# Shaping a minibinder against an archaeal acylphosphatase

The target is an acylphosphatase from Archaea, possibly a single domain of the protein. Its site consists mainly of a helix near the end of the chain, with neighbouring loops.

Target sequence: MKARLVIEGNVQGVSYRAFVKQIARGLGIKGLVRNLEDVGVEIFCECTKEVLQNFVEMIDKKGDPKEVFSLNVEKINIYNEGEKGYMNPPEEFKTFDVDYGIELTSYQKEYLELQDKIILQCCLQGDC

Starting binder, 66 residues forming two helices: NNEERAEEKRRALRILRKGTNFIMRELRKQEKARKKGEPDKAAERRLEELMEVLSKFAILIAKKFQ

A model of the two together, with the target as the first chain:
């Protein structure tokens, strides 16, 4: 099944997209995640209903709402294919990736991925 | 001690987050300028130098706090 998720909260600029990618790949989900133009994050995914439930639970990360660099999901809006609010993804998915919204060289993409990987590894040890 | 080390780690991670967010903002500015036919090559060069510095810093953090 296909779904579109819209994530509200302090989720931009805090490595949330990289966190989502890590979880989605661990569950075998195909799709992509990107920042919305103003606030929030948008996820397109293709998986079973049961995997989607696990995914939503795992990405519903709570933090300190008063901290500007604390990842905090406030709301997850779910639009299944055929429902009002669903949108078709820009392309067919082979795996799960981050859409940065601009064209990047390979070097620039590797740079961004490295930064997020290091931040997430350090944060999973409890310091974020 | 452990608390001083944890605080040093948090400060280092904030520097990485701030630096990465700045790089993304500058890359967006450069894409806009390029699409207008007005690339700022000096700014592009400065950004590449900053990315190299922050990459080395990130590697040091990973080695130190791993």

Everything said here about binding, structures and outcomes alike, is computed rather than measured. Each step mutates the current lead, and its mutations are carried forward only if the design improves.

## Across the target helix and its loops

Step 1. What does E8I+N21D+F57L do to the starting design?

Result: The modelled interface deteriorates. Binder N21 rests against target G13 and hydrogen-bonds to its backbone, whereas D21 has no lasting contact, perhaps because aspartate lacks the amide's hydrogen-bond donor. Binder positions 8 and 57 have no stable target contact before or after, but may share the blame.

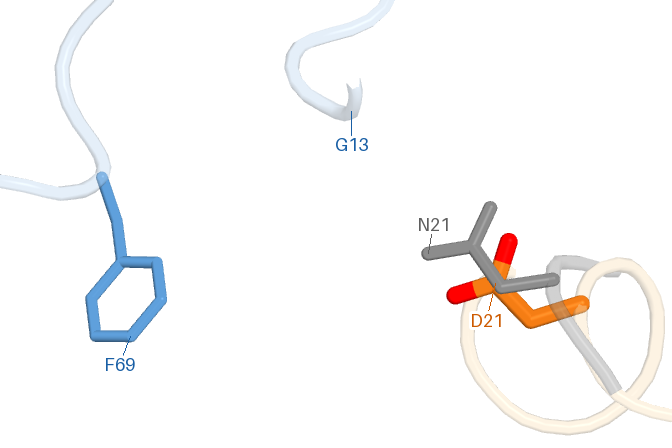
N21D, with the old side chain in gray, the new in orange, and target G13 and F69 in blue. These views use one predicted model apiece and draw its polar contacts as dashes; the text goes by what most predictions agree on, which may be fewer bonds.

Step 2. How does the starting design fare with K9T+L13W+R28I?

Result: It is far less likely to bind, by the model. Binder K9 forms a salt bridge with target D127 and hydrogen bonds to Q125 and the C122 backbone; the short threonine merely touches D127. Binder W13 reaches target C123 and C128 and bonds to the I119 backbone, while binder I28 stays against target I102. Losing the lysine's network is a plausible cause, though not an isolated one.

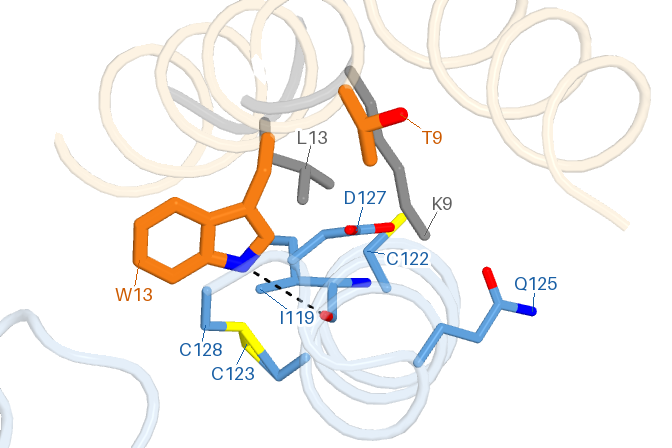
L13W and K9T beside target I119, C122, C123, Q125, D127 and C128.

Step 3. What follows from removing a methyl group with A58G?

Result: The modelled interface improves, and this becomes the current lead. Alanine and glycine both only graze target Q115 and I118, but binder L16 now meets I118. Glycine usually costs helix stability; here it may let the helices settle closer.

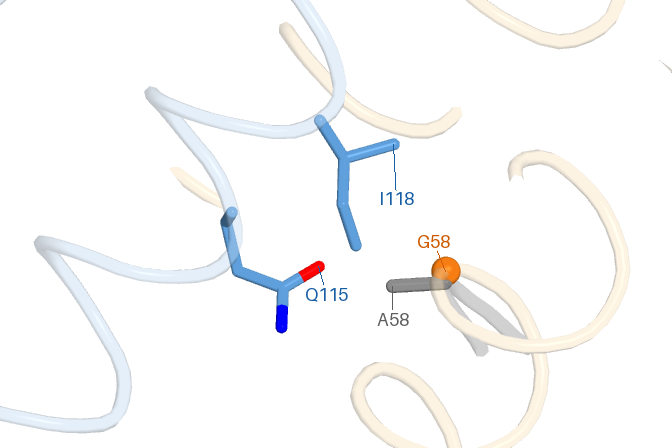
A58G near target Q115 and I118.

Step 4. What about an aromatic ring, through L27F?

Result: Predicted binding is about the same. The phenylalanine keeps target Q108 and adds L104 and L112, and the backbone of binder M51 bonds to target Y111. However, M51 leaves Q108, and binder L54 and S55 leave Y111, so gains and losses may cancel.

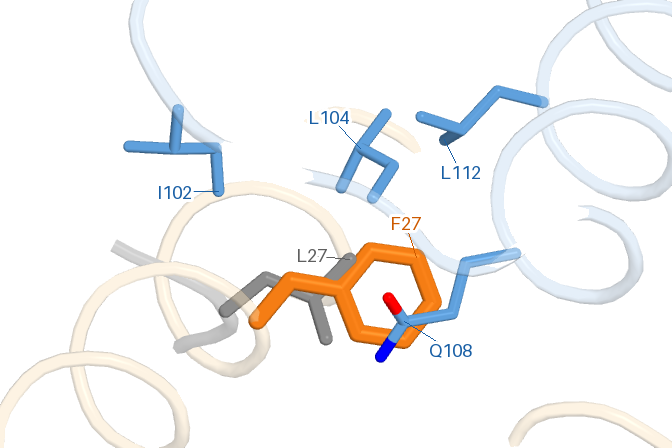
L27F among target I102, L104, Q108 and L112.

Step 5. How does the longer, charged side chain of S55K fare?

Result: The modelled interface holds level. Lysine keeps serine's contact with target Y111 and extends to L114, while binder E52 hydrogen-bonds to target Y107. Extra contacts need not make a better design.

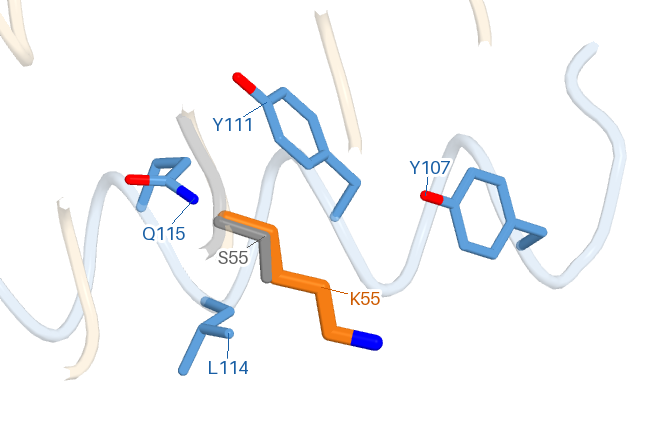
S55K with target Y107, Y111, L114 and Q115.

Step 6. What happens with K18L+T20S+L54N?

Result: By the model, binding becomes less likely. Binder L18 lies against target F69 as lysine did, but binder S20 only brushes target Q115, where threonine sat snugly. Binder N54 adds a hydrogen bond to target Y111, and binder R14 pairs with target E67. Losing threonine's methyl, or placing asparagine in a helix, may outweigh these gains.

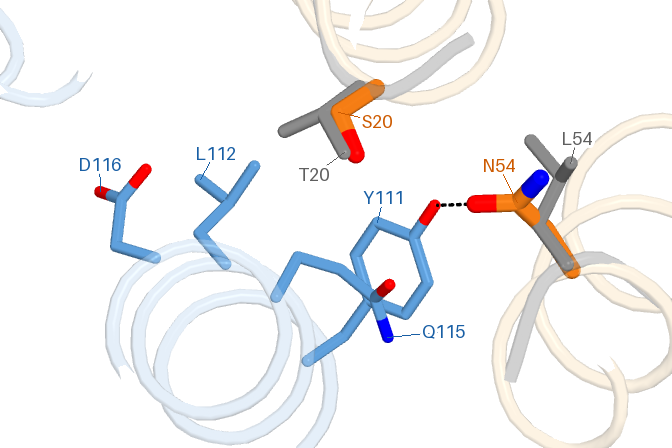
L54N and T20S near target Y111, L112, Q115 and D116.

Step 7. What does R34A do at the rim of the site?

Result: The modelled interface deteriorates. Binder R34 only skims target E103, and alanine makes no persistent contact. The contacts explain little, though longer-range attraction to that acidic loop may matter.

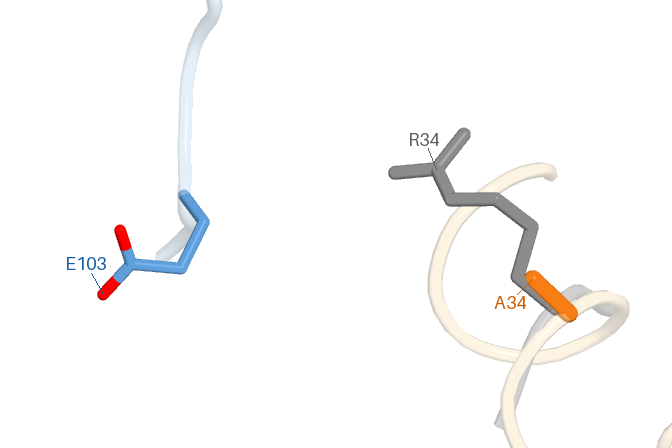
R34A next to target E103.

Step 8. And trimming a leucine, with L54A?

Result: The design is about as likely to bind, by the model. Alanine still touches target Y111, suggesting that leucine's bulk is dispensable here.

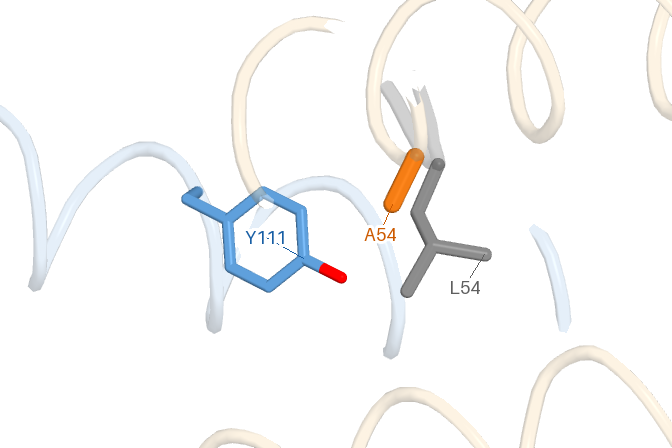
L54A beside target Y111.

Step 9. Where does K9R+L16Y+E31D take the current lead?

Result: The modelled interface deteriorates sharply. Binder R9 forms a salt bridge with target D127 but lacks lysine's bond to the C122 backbone. Binder Y16 trades target I119 for Q115, and the shorter binder D31 loses the bond to target E103's backbone. Binder N21 also loses its bond to target G13, and binder A62 leaves target I118. The bulky tyrosine may shift the binder, but any of these mutations could contribute.

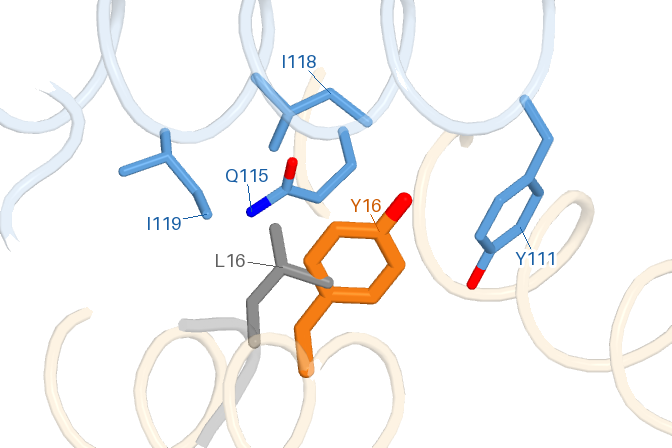
L16Y among target Y111, Q115, I118 and I119.

## Around target Y100, I102 and Y111

Step 10. What comes of L27F+E31Y+S55G?

Result: This design is more likely to bind, by the model, and becomes the current lead. Binder F27 again spans target L104, Q108 and L112. Binder Y31 lies along target I102 and E103, giving up glutamate's hydrogen bond, and the backbone of binder G55 bonds to target Y111.

Elsewhere, binder R14 pairs with target E67, and binder R28 bonds to target Y100's backbone while nearing the positive target R17. Binder M51 and L54 release target Q108 and Y111, respectively. Since L27F alone changed little, the gain presumably needs one or both of its companions.

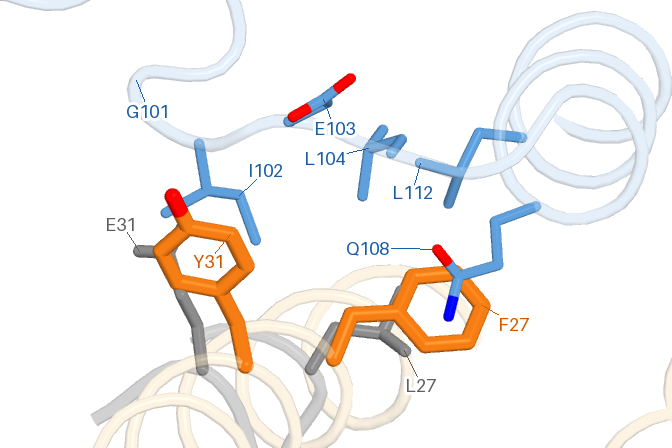
L27F and E31Y with target I102, E103, L104, Q108 and L112.

Step 11. What if R28K exchanges one positive residue for another?

Result: Predicted binding hardly moves. Lysine stays against target I102, losing both the Y100 backbone bond and the close approach to target R17. A lost bond and relieved repulsion may offset each other.

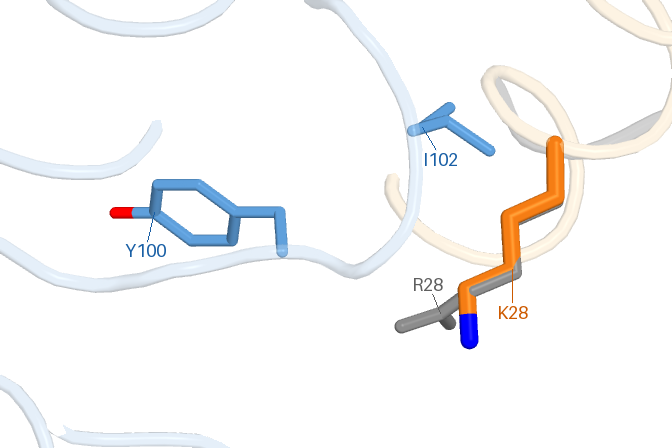
R28K near target Y100 and I102.

## Around target I118, I119 and C122

Step 12. How does the smaller, branched side chain of L13V fare?

Result: The modelled interface is neither better nor worse. Valine keeps target C122 and adds C128, while binder R14 loses its salt bridge to target E67 and binder L16 leaves target I118. Either aliphatic residue seems acceptable.

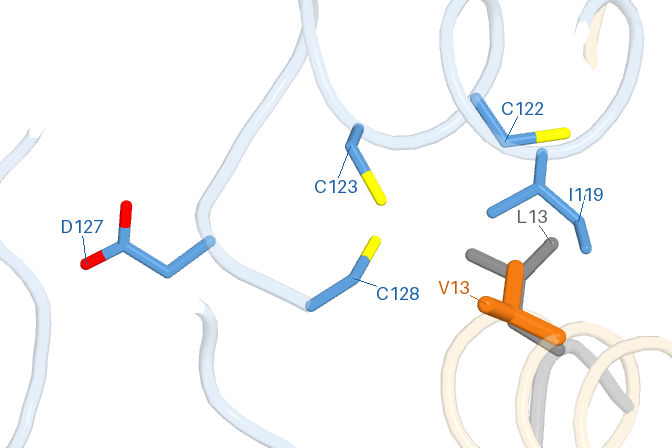
L13V beside target I119, C122, C123, D127 and C128.

Step 13. What does removing a binder charge with R17V do?

Result: By the model, the chance of binding stays much the same. Valine retains target I119 and adds F69, and binder T20 hydrogen-bonds to target Q115. The arginine probably serves here mostly through its nonpolar stem.

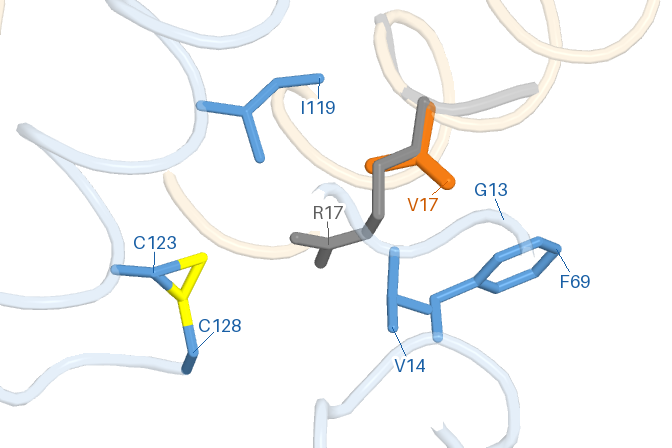
Binder R17V near target G13, F69 and I119.

Step 14. What happens when G58K gives the glycine position a side chain?

Result: Binding is far less likely, by the model. The lysine contacts target L114, Q115 and I118 and hydrogen-bonds to Q115. Yet binder L16 leaves target I118, binder K9 no longer rests on target D127, and binder G55 loses its bond to target Y111. With glycine ahead of both alanine and lysine, the likely explanation is that bulk here wedges the helices apart.

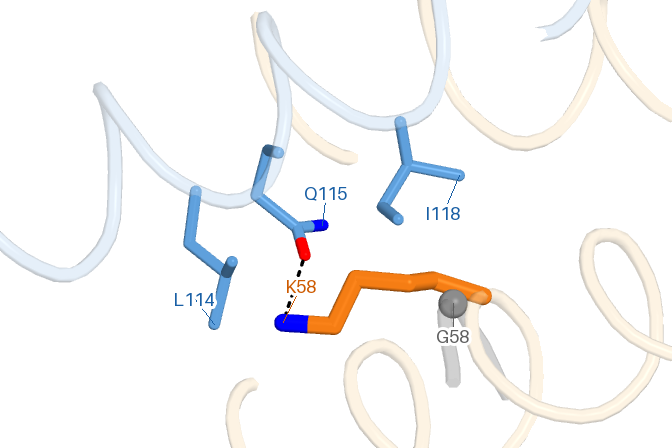
G58K against target L114, Q115 and I118.

## From target R17 to the cysteine-rich tail

Step 15. What does M24E do, placing a charge among nonpolar neighbours?

Result: The modelled interface improves, giving a new current lead. Binder M24 touched target Y100, I102 and L112. Glutamate keeps Y100 and L112 and forms a salt bridge with target R17, which is no longer crowded by binder R28. The acid appears to supply the countercharge this patch lacked.

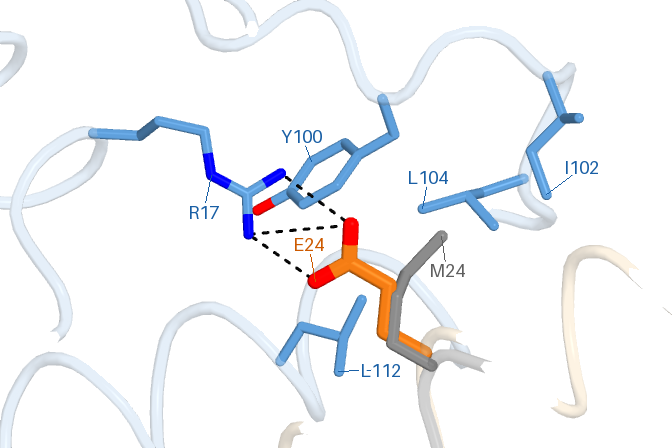
M24E with target R17, Y100, I102, L104 and L112.

Step 16. How does L13V fare with binder E24 in place?

Result: The predicted outcome is essentially unchanged, so leucine stays. As before, valine adds target C128 to its contact with C122 while binder L16 leaves target I118, apparently an even trade.

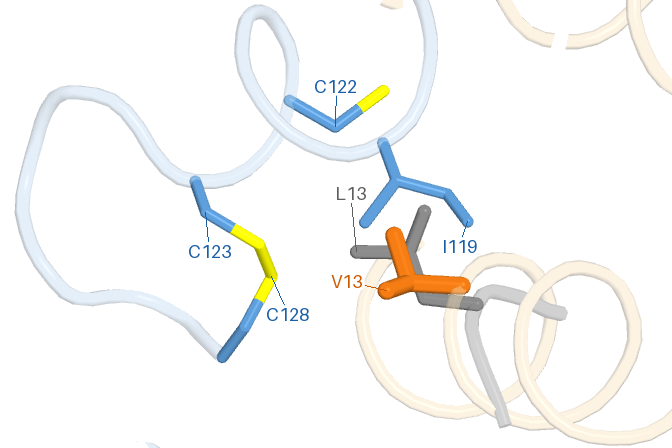
L13V near target I119, C122, C123 and C128.

## The whole interface

The best design is the one from step 15, carrying M24E+L27F+E31Y+S55G+A58G. By the model, it is far more likely to bind than the start, and its interface is predicted with confidence.

Final sequence: NNEERAEEKRRALRILRKGTNFIEREFRKQYKARKKGEPDKAAERRLEELMEVLGKFGILIAKKFQ

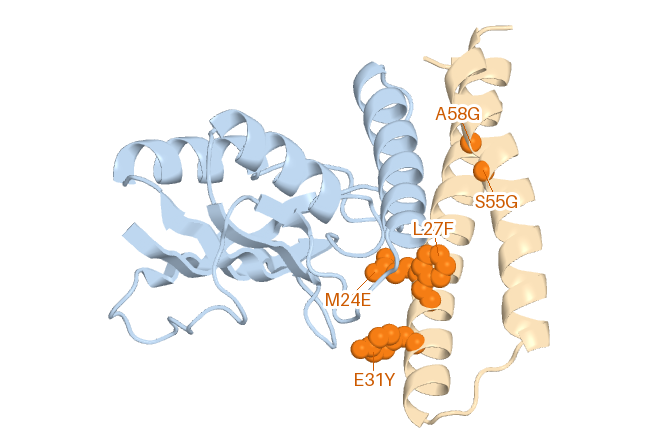
The final complex, with the target in pale blue, the binder in pale orange and side chains that differ from the start as orange spheres.

What, then, does this target want? Along the binder's first helix, the predictions favor polar groups with specific partners: K9 for the target backbone at C122 and G126, N21 for target G13, and an acid at 24 for target R17. Of these, only the acid was tested alone. Between them, aliphatic binder residues at 13 and 16 cover target C122, I118 and I119. Aromatic rings at binder 27 and 31 cover the target from I102 to L112, and are favored in combination with glycine at 55.

On the second helix, the predictions favor leaving room, most clearly with glycine at binder 58, opposite target Q115 and I118. Binder positions 13, 17, 28, 54 and 55 tolerate some variation. The predictions argue against bulk at 58 and against trimming binder R34 to alanine. Less certainly, since those mutations came in groups, they also argue against large rings at 13 or 16 and against replacing binder K9, T20 or N21.